# Designing a helical minibinder for a Chloroflexota PIN family protein

A binder at this site has to cover exposed hydrophobic side chains while accommodating the acidic groups around them. The target is a putative toxin of a toxin-antitoxin system, from the PIN family of Chloroflexota, and its largely helical surface sets Phe18, Phe68, Leu71 and Phe75 alongside Asp32, Asp37 and Glu64. The starting binder has 63 residues and meets this surface with two helices and their connecting loop. Nothing here has been measured: all structures and effects on binding are model predictions.

Target sequence: MTERLRAVFDTNVIVSAFLSRSPTSPTQELIDRWLADEFTLVVCTAIVDELIEKLVERGVARSEIETFVALLDAFAEWVDIQEAAVVRLIPDDADDDVVIACALAGKADFVVTYDPHFAPLSNSYQGVRITKALPFLWAVRRDQPPAAK

Starting binder: SFRRIIKRLRKQFQEIVSFLFALGLSGKINSKLFSSKRIPKIKELVTKKFYRSLAKLIEEYEQ

Predicted structure:
């Protein structure tokens, strides 16, 4: 237990935190635990720009979007991926390329996504695990991983 | 410089608290993330995170 978990969130994970009606939303709990300083959220400009567009499209009030962006500006770790983009590796989906590029540039342990192109839990790319919100929440809730048997 | 970093951190904190206060008064919250129940919790988390960050910077500077 010597290092914090570092994660990149796909924009739809954050959109879920805004819209979920569930009293036990994993994505809302992840935002709360991020603000509680339990893990590092890694972002880049392209991801945040896409997030803003999606929140506007969903009708989220401007003041709510501005408040969340201010939280990202203050508390997220920002990485620059302009020249390090992995467009050549995965040309099929530009949004997925940006998420992976951000994770590699920011040395994230996880990419958290609901995109089916990122097959669940068993997938990894260059040491970055690709998972959905609930399995990542399990990783954050534990003080240490279970011992290997 | 250290003083500029502290000034920027304080400005970011003041801006966030101002945004949260305005949300609490606006009545124009239409998402579940910033509901009236959650804003006080978010304010508390933000305040704790800010002072934790400040303490780390002061400790690092003193070394």
């Amino acid at each position: 237990m010597t290092e914090r978990l570092r994660a990149v969130f796909d924009t739809n994970v954050i959109v879920s935190a805004f819209l979920s009606r569930s009293p036990t939303s994993p994505t809302q709990e992840l935002i709360d635990r991020w603000l509680a300083d339990e893990f590092t959220l890694v972002v880049c400009t392209a991801i945040v720009d896409e997030l803003i567009e999606k929140l506007v499209e969903r009708g989220v009030a401007r003041s709510e979007i501005e408040t969340f962006v201010a939280l990202l500006d203050a508390f997220a770790e920002w990485v620059d991926i302009q020249e390090a983009a992995v467009v050549r590796l995965i040309p099929d989906d530009a949004d997925d390329d940006v998420v992976i590029a951000c994770a590699l540039a920011g040395k994230a342990d996880f990419v958290v996504t609901y995109d089916p192109h990122f097959a669940p839990l068993s997938n990894s790319y260059q040491g970055v695990r690709i998972t959905k919100a609930l399995p990542f929440l399990w990783a954050v809730r534990r003080d240490q991983p279970p011992a290997a048997k | 410089s250290f003083r500029r970093i502290i000034k920027r951190l304080r400005k970011q904190f003041q801006e966030i608290v101002s945004f949260l206060f305005a949300l609490g008064l606006s009545g124009k919250i239409n998402s579940k993330l910033f509901s009236s129940k959650r804003i006080p919790k978010i304010k508390e988390l933000v305040t704790k995170k800010f002072y934790r960050s400040l303490a780390k910077l002061i400790e690092e500077y003193e070394q």

Each candidate is made from the best design so far and compared with it. Residues belong to the binder unless identified as the target's.

## The second helix and the loop

The first candidate has phenylalanine in place of Lys49, which lies against target Leu35 and Phe75 and forms a salt bridge with target Asp37, near the like charge of target Arg4. With this mutation, predicted binding weakens sharply. The model cannot place the binder reliably, perhaps because a rigid ring does not fit where a flexible chain did.

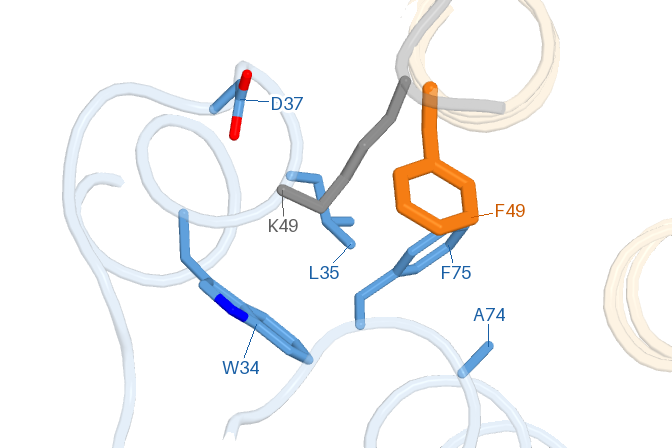
Phenylalanine in place of Lys49, overlaid on the earlier pose, with the old side chain gray, the new one orange, and target residues including Leu35, Asp37 and Phe75 blue. Dashes in these pictures mark polar contacts in a single prediction; the description keeps to bonds found in a majority of the models.

Next comes glycine in place of Lys32, a loop residue that hydrogen-bonds backbone to backbone with target Phe18 and touches target Leu19, Ser20 and Arg21. Per the model, binding moves upward, and the mutation is carried forward. Gly32 keeps the backbone bond and adds one to target Gln28, while Asn30 trades its earlier hydrogen bonds for one to target Arg21. Removing a positive charge beside that arginine probably lets the loop settle more comfortably.

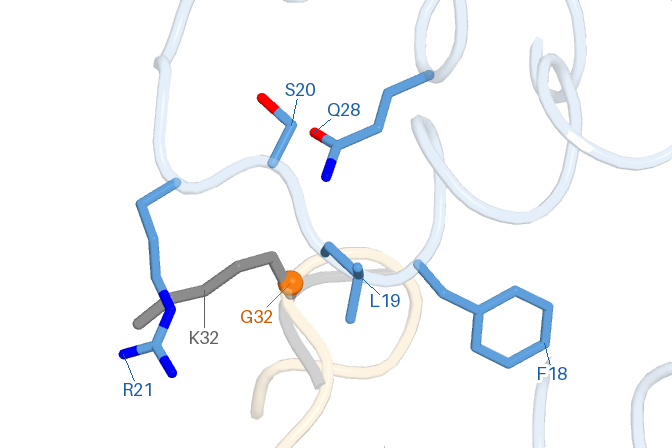
Glycine in place of Lys32, with target Phe18, Arg21 and Gln28.

Asparagine in place of Arg38 changes a second-helix residue that rests on target Gln28 and pairs with target Asp32. The result is predicted to be a far looser binder. Asn38 only grazes the glutamine, and the salt bridge is gone, as is the one between Arg52 and target Asp37. A short, neutral amide seems to lack the reach and charge needed here.

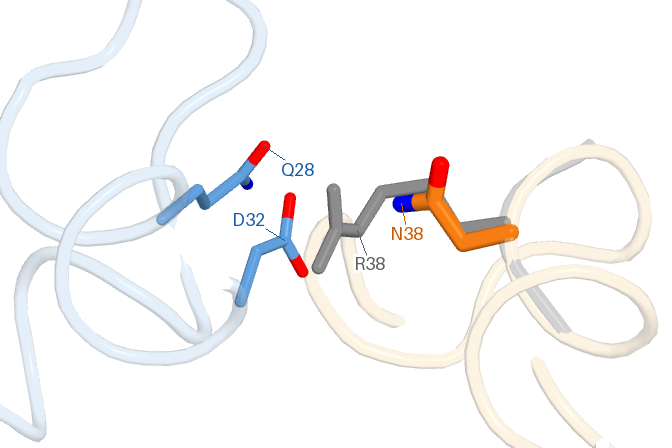
Asparagine in place of Arg38, with target Gln28 and Asp32.

## The first helix and its partner

Arginine in place of Lys7 alters a first-helix position with no lasting target contact. Versus the best design so far, this candidate is probably an equally good binder, and it is not adopted. The arginine also stays clear of the target and preserves the charge, so little changes.

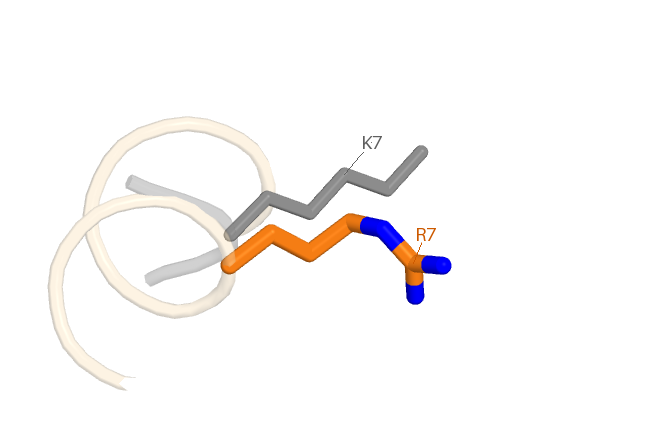
Arginine in place of Lys7, with no target residue near enough to draw.

One candidate combines lysine in place of Leu23, which sits against target Ser63, Glu64 and Thr67, with isoleucine in place of Val46, which touches target Phe75 from the second helix. With both, modelled binding weakens greatly. Ile46 reaches target Leu71 as well, but Lys23 finds no steady partner and Gln12 loses its hydrogen bond to target Asp73. The first helix appears to shift, though either mutation could be responsible.

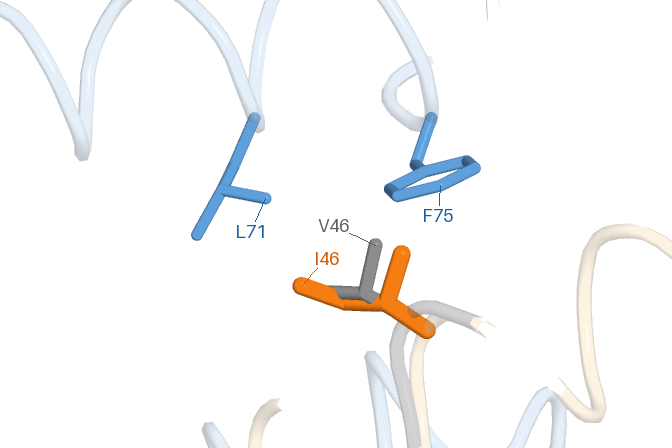
Isoleucine in place of Val46, with target Leu71 and Phe75.

Alanine in place of Leu23 changes the contact with target Ser63, Glu64 and Thr67 alone. Computed binding moves far downward. Ala23 loses hold of all three, and Phe19 leaves target Ala70. Leucine's nonpolar bulk probably braces this end of the helix, which would also fit the lysine result.

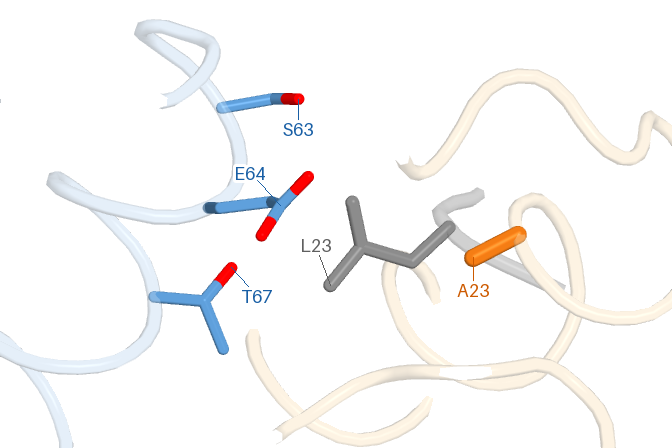
Alanine in place of Leu23, with target Ser63, Glu64 and Thr67.

## Around target Phe18, Leu35 and Phe75

Aspartate in place of Lys49 reverses the charge of a residue that pairs with target Asp37 and touches target Phe75. This candidate is predicted to be a much looser binder. No dependable pose emerges, and repulsion between the two aspartates is a plausible cause.

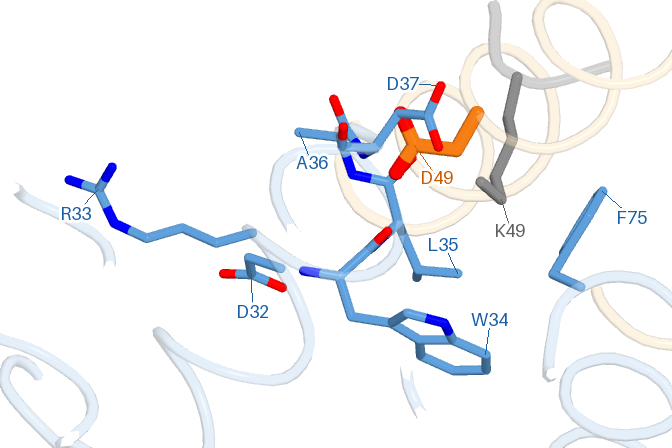
Aspartate in place of Lys49, overlaid on the earlier pose beside target Leu35, Asp37 and Phe75.

Leucine in place of Phe34 replaces a loop ring nestled among target Phe18, Glu64, Thr67, Phe68 and Leu71. This candidate is probably the weaker binder. Leu34 retains only the glutamate and threonine, suggesting that it is too small to reach the hydrophobic walls of the pocket.

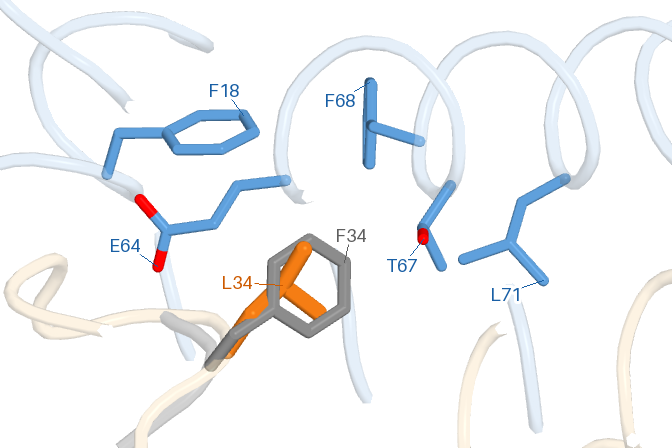
Leucine in place of Phe34, with target Phe18, Glu64, Thr67, Phe68 and Leu71.

Threonine in place of Ser31 comes together with phenylalanine in place of Val46. The serine touches target Phe18 and hydrogen-bonds to target Glu64 through both side chain and backbone, while the valine meets target Phe75. With this pair, predicted binding weakens drastically. Thr31 loses the backbone bond and the contact with target Phe18, and Phe46 extends to target Leu71. Added bulk at either position could be the cause.

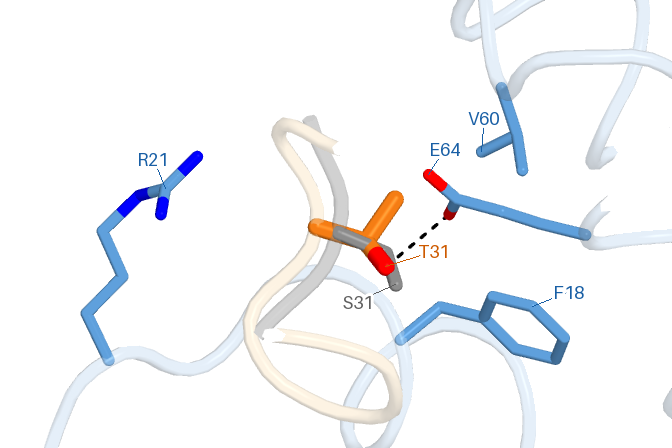
Threonine in place of Ser31, with target Phe18, Arg21 and Glu64.

Another pair is proline in place of Ile42, which just brushes target Leu35, and tyrosine in place of Leu45, which covers target Asp32, Leu35 and Ala36. Per the model, binding moves steeply downward, and the binder's position becomes uncertain. Proline may disrupt the second helix and tyrosine may crowd the surface, but their effects cannot be separated.

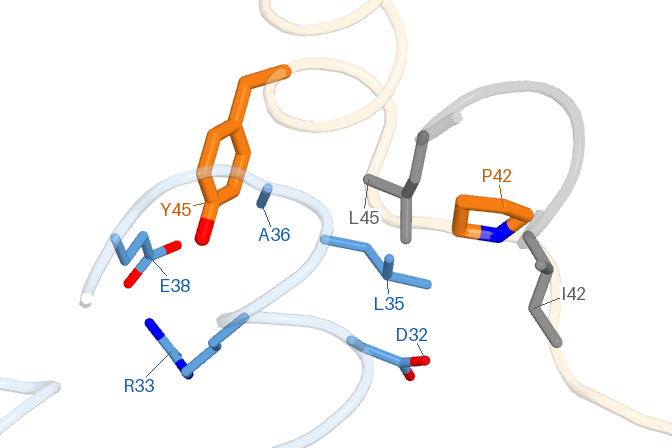
Proline in place of Ile42 and tyrosine in place of Leu45, overlaid on the earlier pose near target Asp32, Leu35 and Ala36.

Methionine in place of Val46 tests the contact with target Phe75 by itself. The resulting binder is expected to be far looser. Met46 still touches the ring and the loop even gains hydrogen bonds, so the contacts do not explain the drop. Every replacement tried here is larger than valine, which may point to limited room.

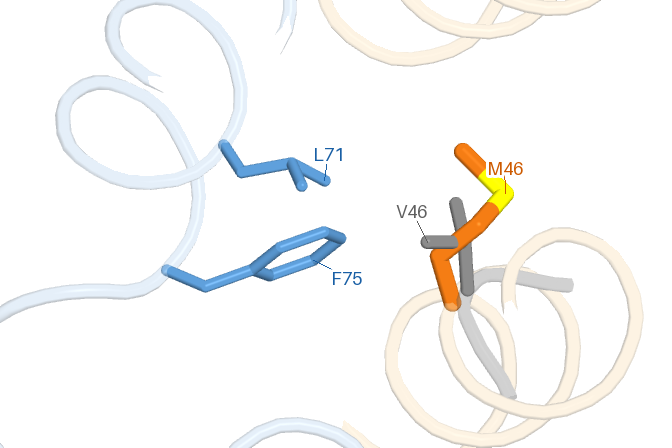
Methionine in place of Val46, with target Leu71 and Phe75.

Glutamate in place of Leu33 changes a loop residue tucked among target Ala17, Phe18, Ile31 and Phe68. This candidate is probably much the weaker binder, and the model settles on no convincing arrangement. Burying a carboxylate in such a nonpolar pocket would cost it its water and offer little in return.

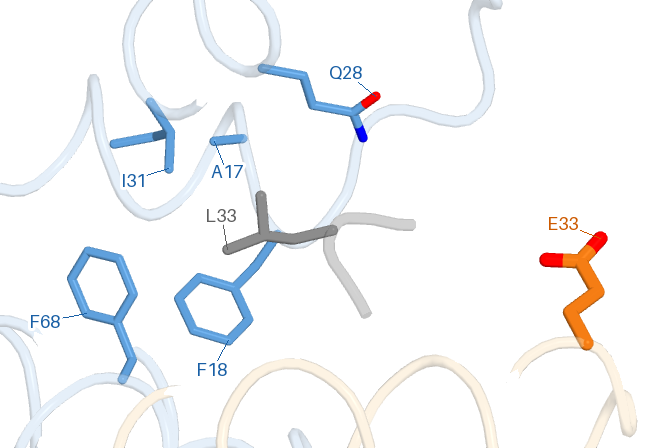
Glutamate in place of Leu33, overlaid on the earlier pose among target Ala17, Phe18, Ile31 and Phe68.

## The edges of the interface

Asparagine in place of Arg38 returns, now with leucine in place of Lys49. The original residues form salt bridges with target Asp32 and Asp37, respectively. With both mutations, predicted binding weakens. Asn38 again makes little contact, while Leu49 lies against target Leu35, Asp37 and Phe75. The decline is milder than with asparagine alone, hinting that leucine is tolerated at position 49.

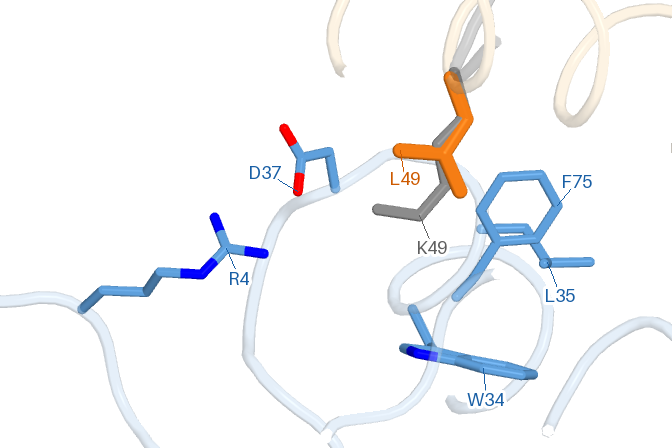
Leucine in place of Lys49, with target Leu35, Asp37 and Phe75.

Arginine in place of Ser53 lengthens a second-helix side chain that has no regular contact with the target. Modelled binding moves upward, and this becomes the best design so far. Arg53 hydrogen-bonds to the backbone of target Ala74 and leans on target Phe75, apparently extending the interface to surface that serine cannot reach.

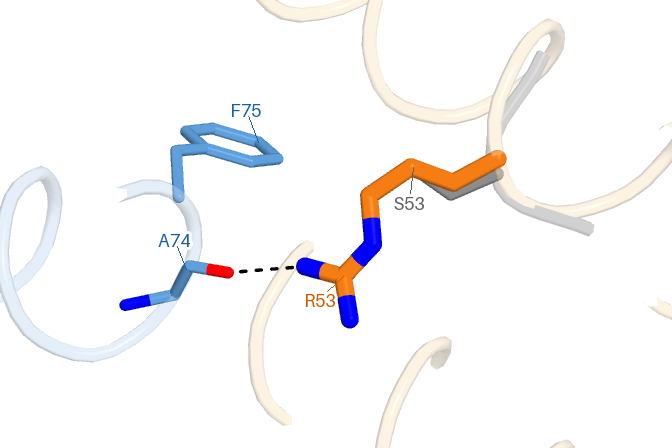
Arginine in place of Ser53, with target Ala74 and Phe75.

Glutamine in place of Phe19 is paired with tyrosine in place of Phe50. Phe19 spans target Glu66, Thr67 and Ala70 from the first helix, and Phe50 skims target Phe75. The candidate is predicted to be a tighter binder, and both mutations are kept. Gln19 touches only target Thr67 and Tyr50 makes no steady contact, so the contacts do not account for the gain. More polar groups may suit these margins, but neither mutation can be credited alone.

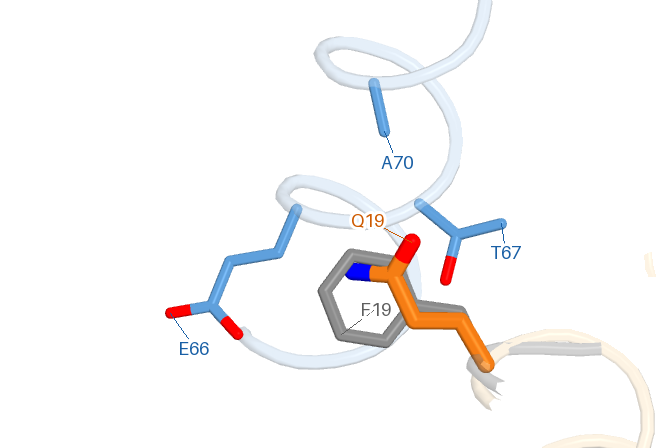
Glutamine in place of Phe19, with target Glu66, Thr67 and Ala70.

Alanine in place of Lys49 trims the side chain that touches target Leu35 and Phe75 and pairs with target Asp37. Versus the best design so far, this is probably an equally good binder, and lysine stays. Ala49 touches only target Phe75, which Arg53 also contacts. The salt bridge thus seems dispensable in this design, and the earlier losses with phenylalanine and aspartate may owe more to what they introduce.

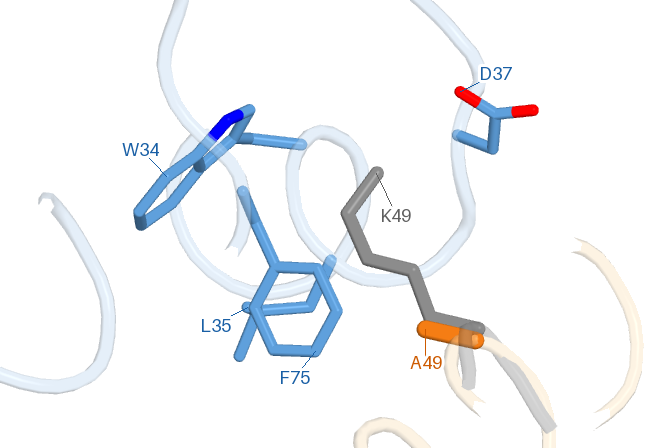
Alanine in place of Lys49, with target Leu35, Asp37 and Phe75.

## What the site asks of a binder

The best design overall carries Gln19, Gly32, Tyr50 and Arg53. It is predicted to bind far better than the starting design, through a confidently modelled interface.

Final binder: SFRRIIKRLRKQFQEIVSQLFALGLSGKINSGLFSSKRIPKIKELVTKKYYRRLAKLIEEYEQ

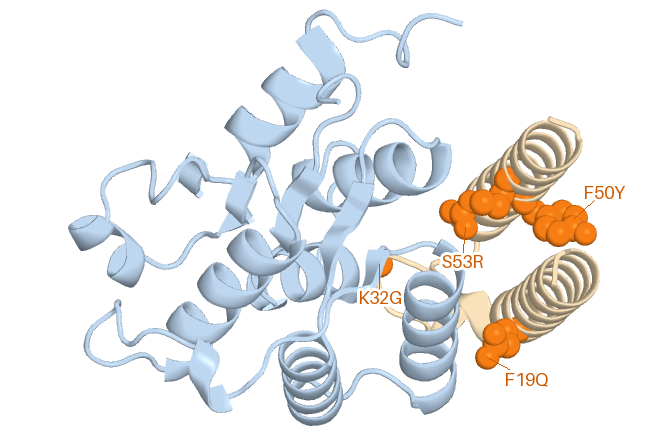
The final complex, with the target pale blue, the binder pale orange and the side chains that differ from the start as orange spheres.

The predictions favor a loop that fills the hydrophobic pocket around target Phe18 and Phe68 with nonpolar Leu33 and aromatic Phe34. Beside them, Ser31 hydrogen-bonds to target Glu64, and glycine suits position 32 better than lysine does, next to target Arg21. The first helix does best with leucine at position 23. Along the second, the model favors a long positive side chain at 38 for target Asp32, compact valine at 46, and arginine at 53 to reach the backbone of target Ala74. Positions 19 and 50 benefit from more polar residues, at least together.

The changes to avoid, by these predictions, are a charge in the pocket at 33, smaller side chains at 23, 34 or 38, extra bulk at 46, and an aromatic or acidic residue at 49.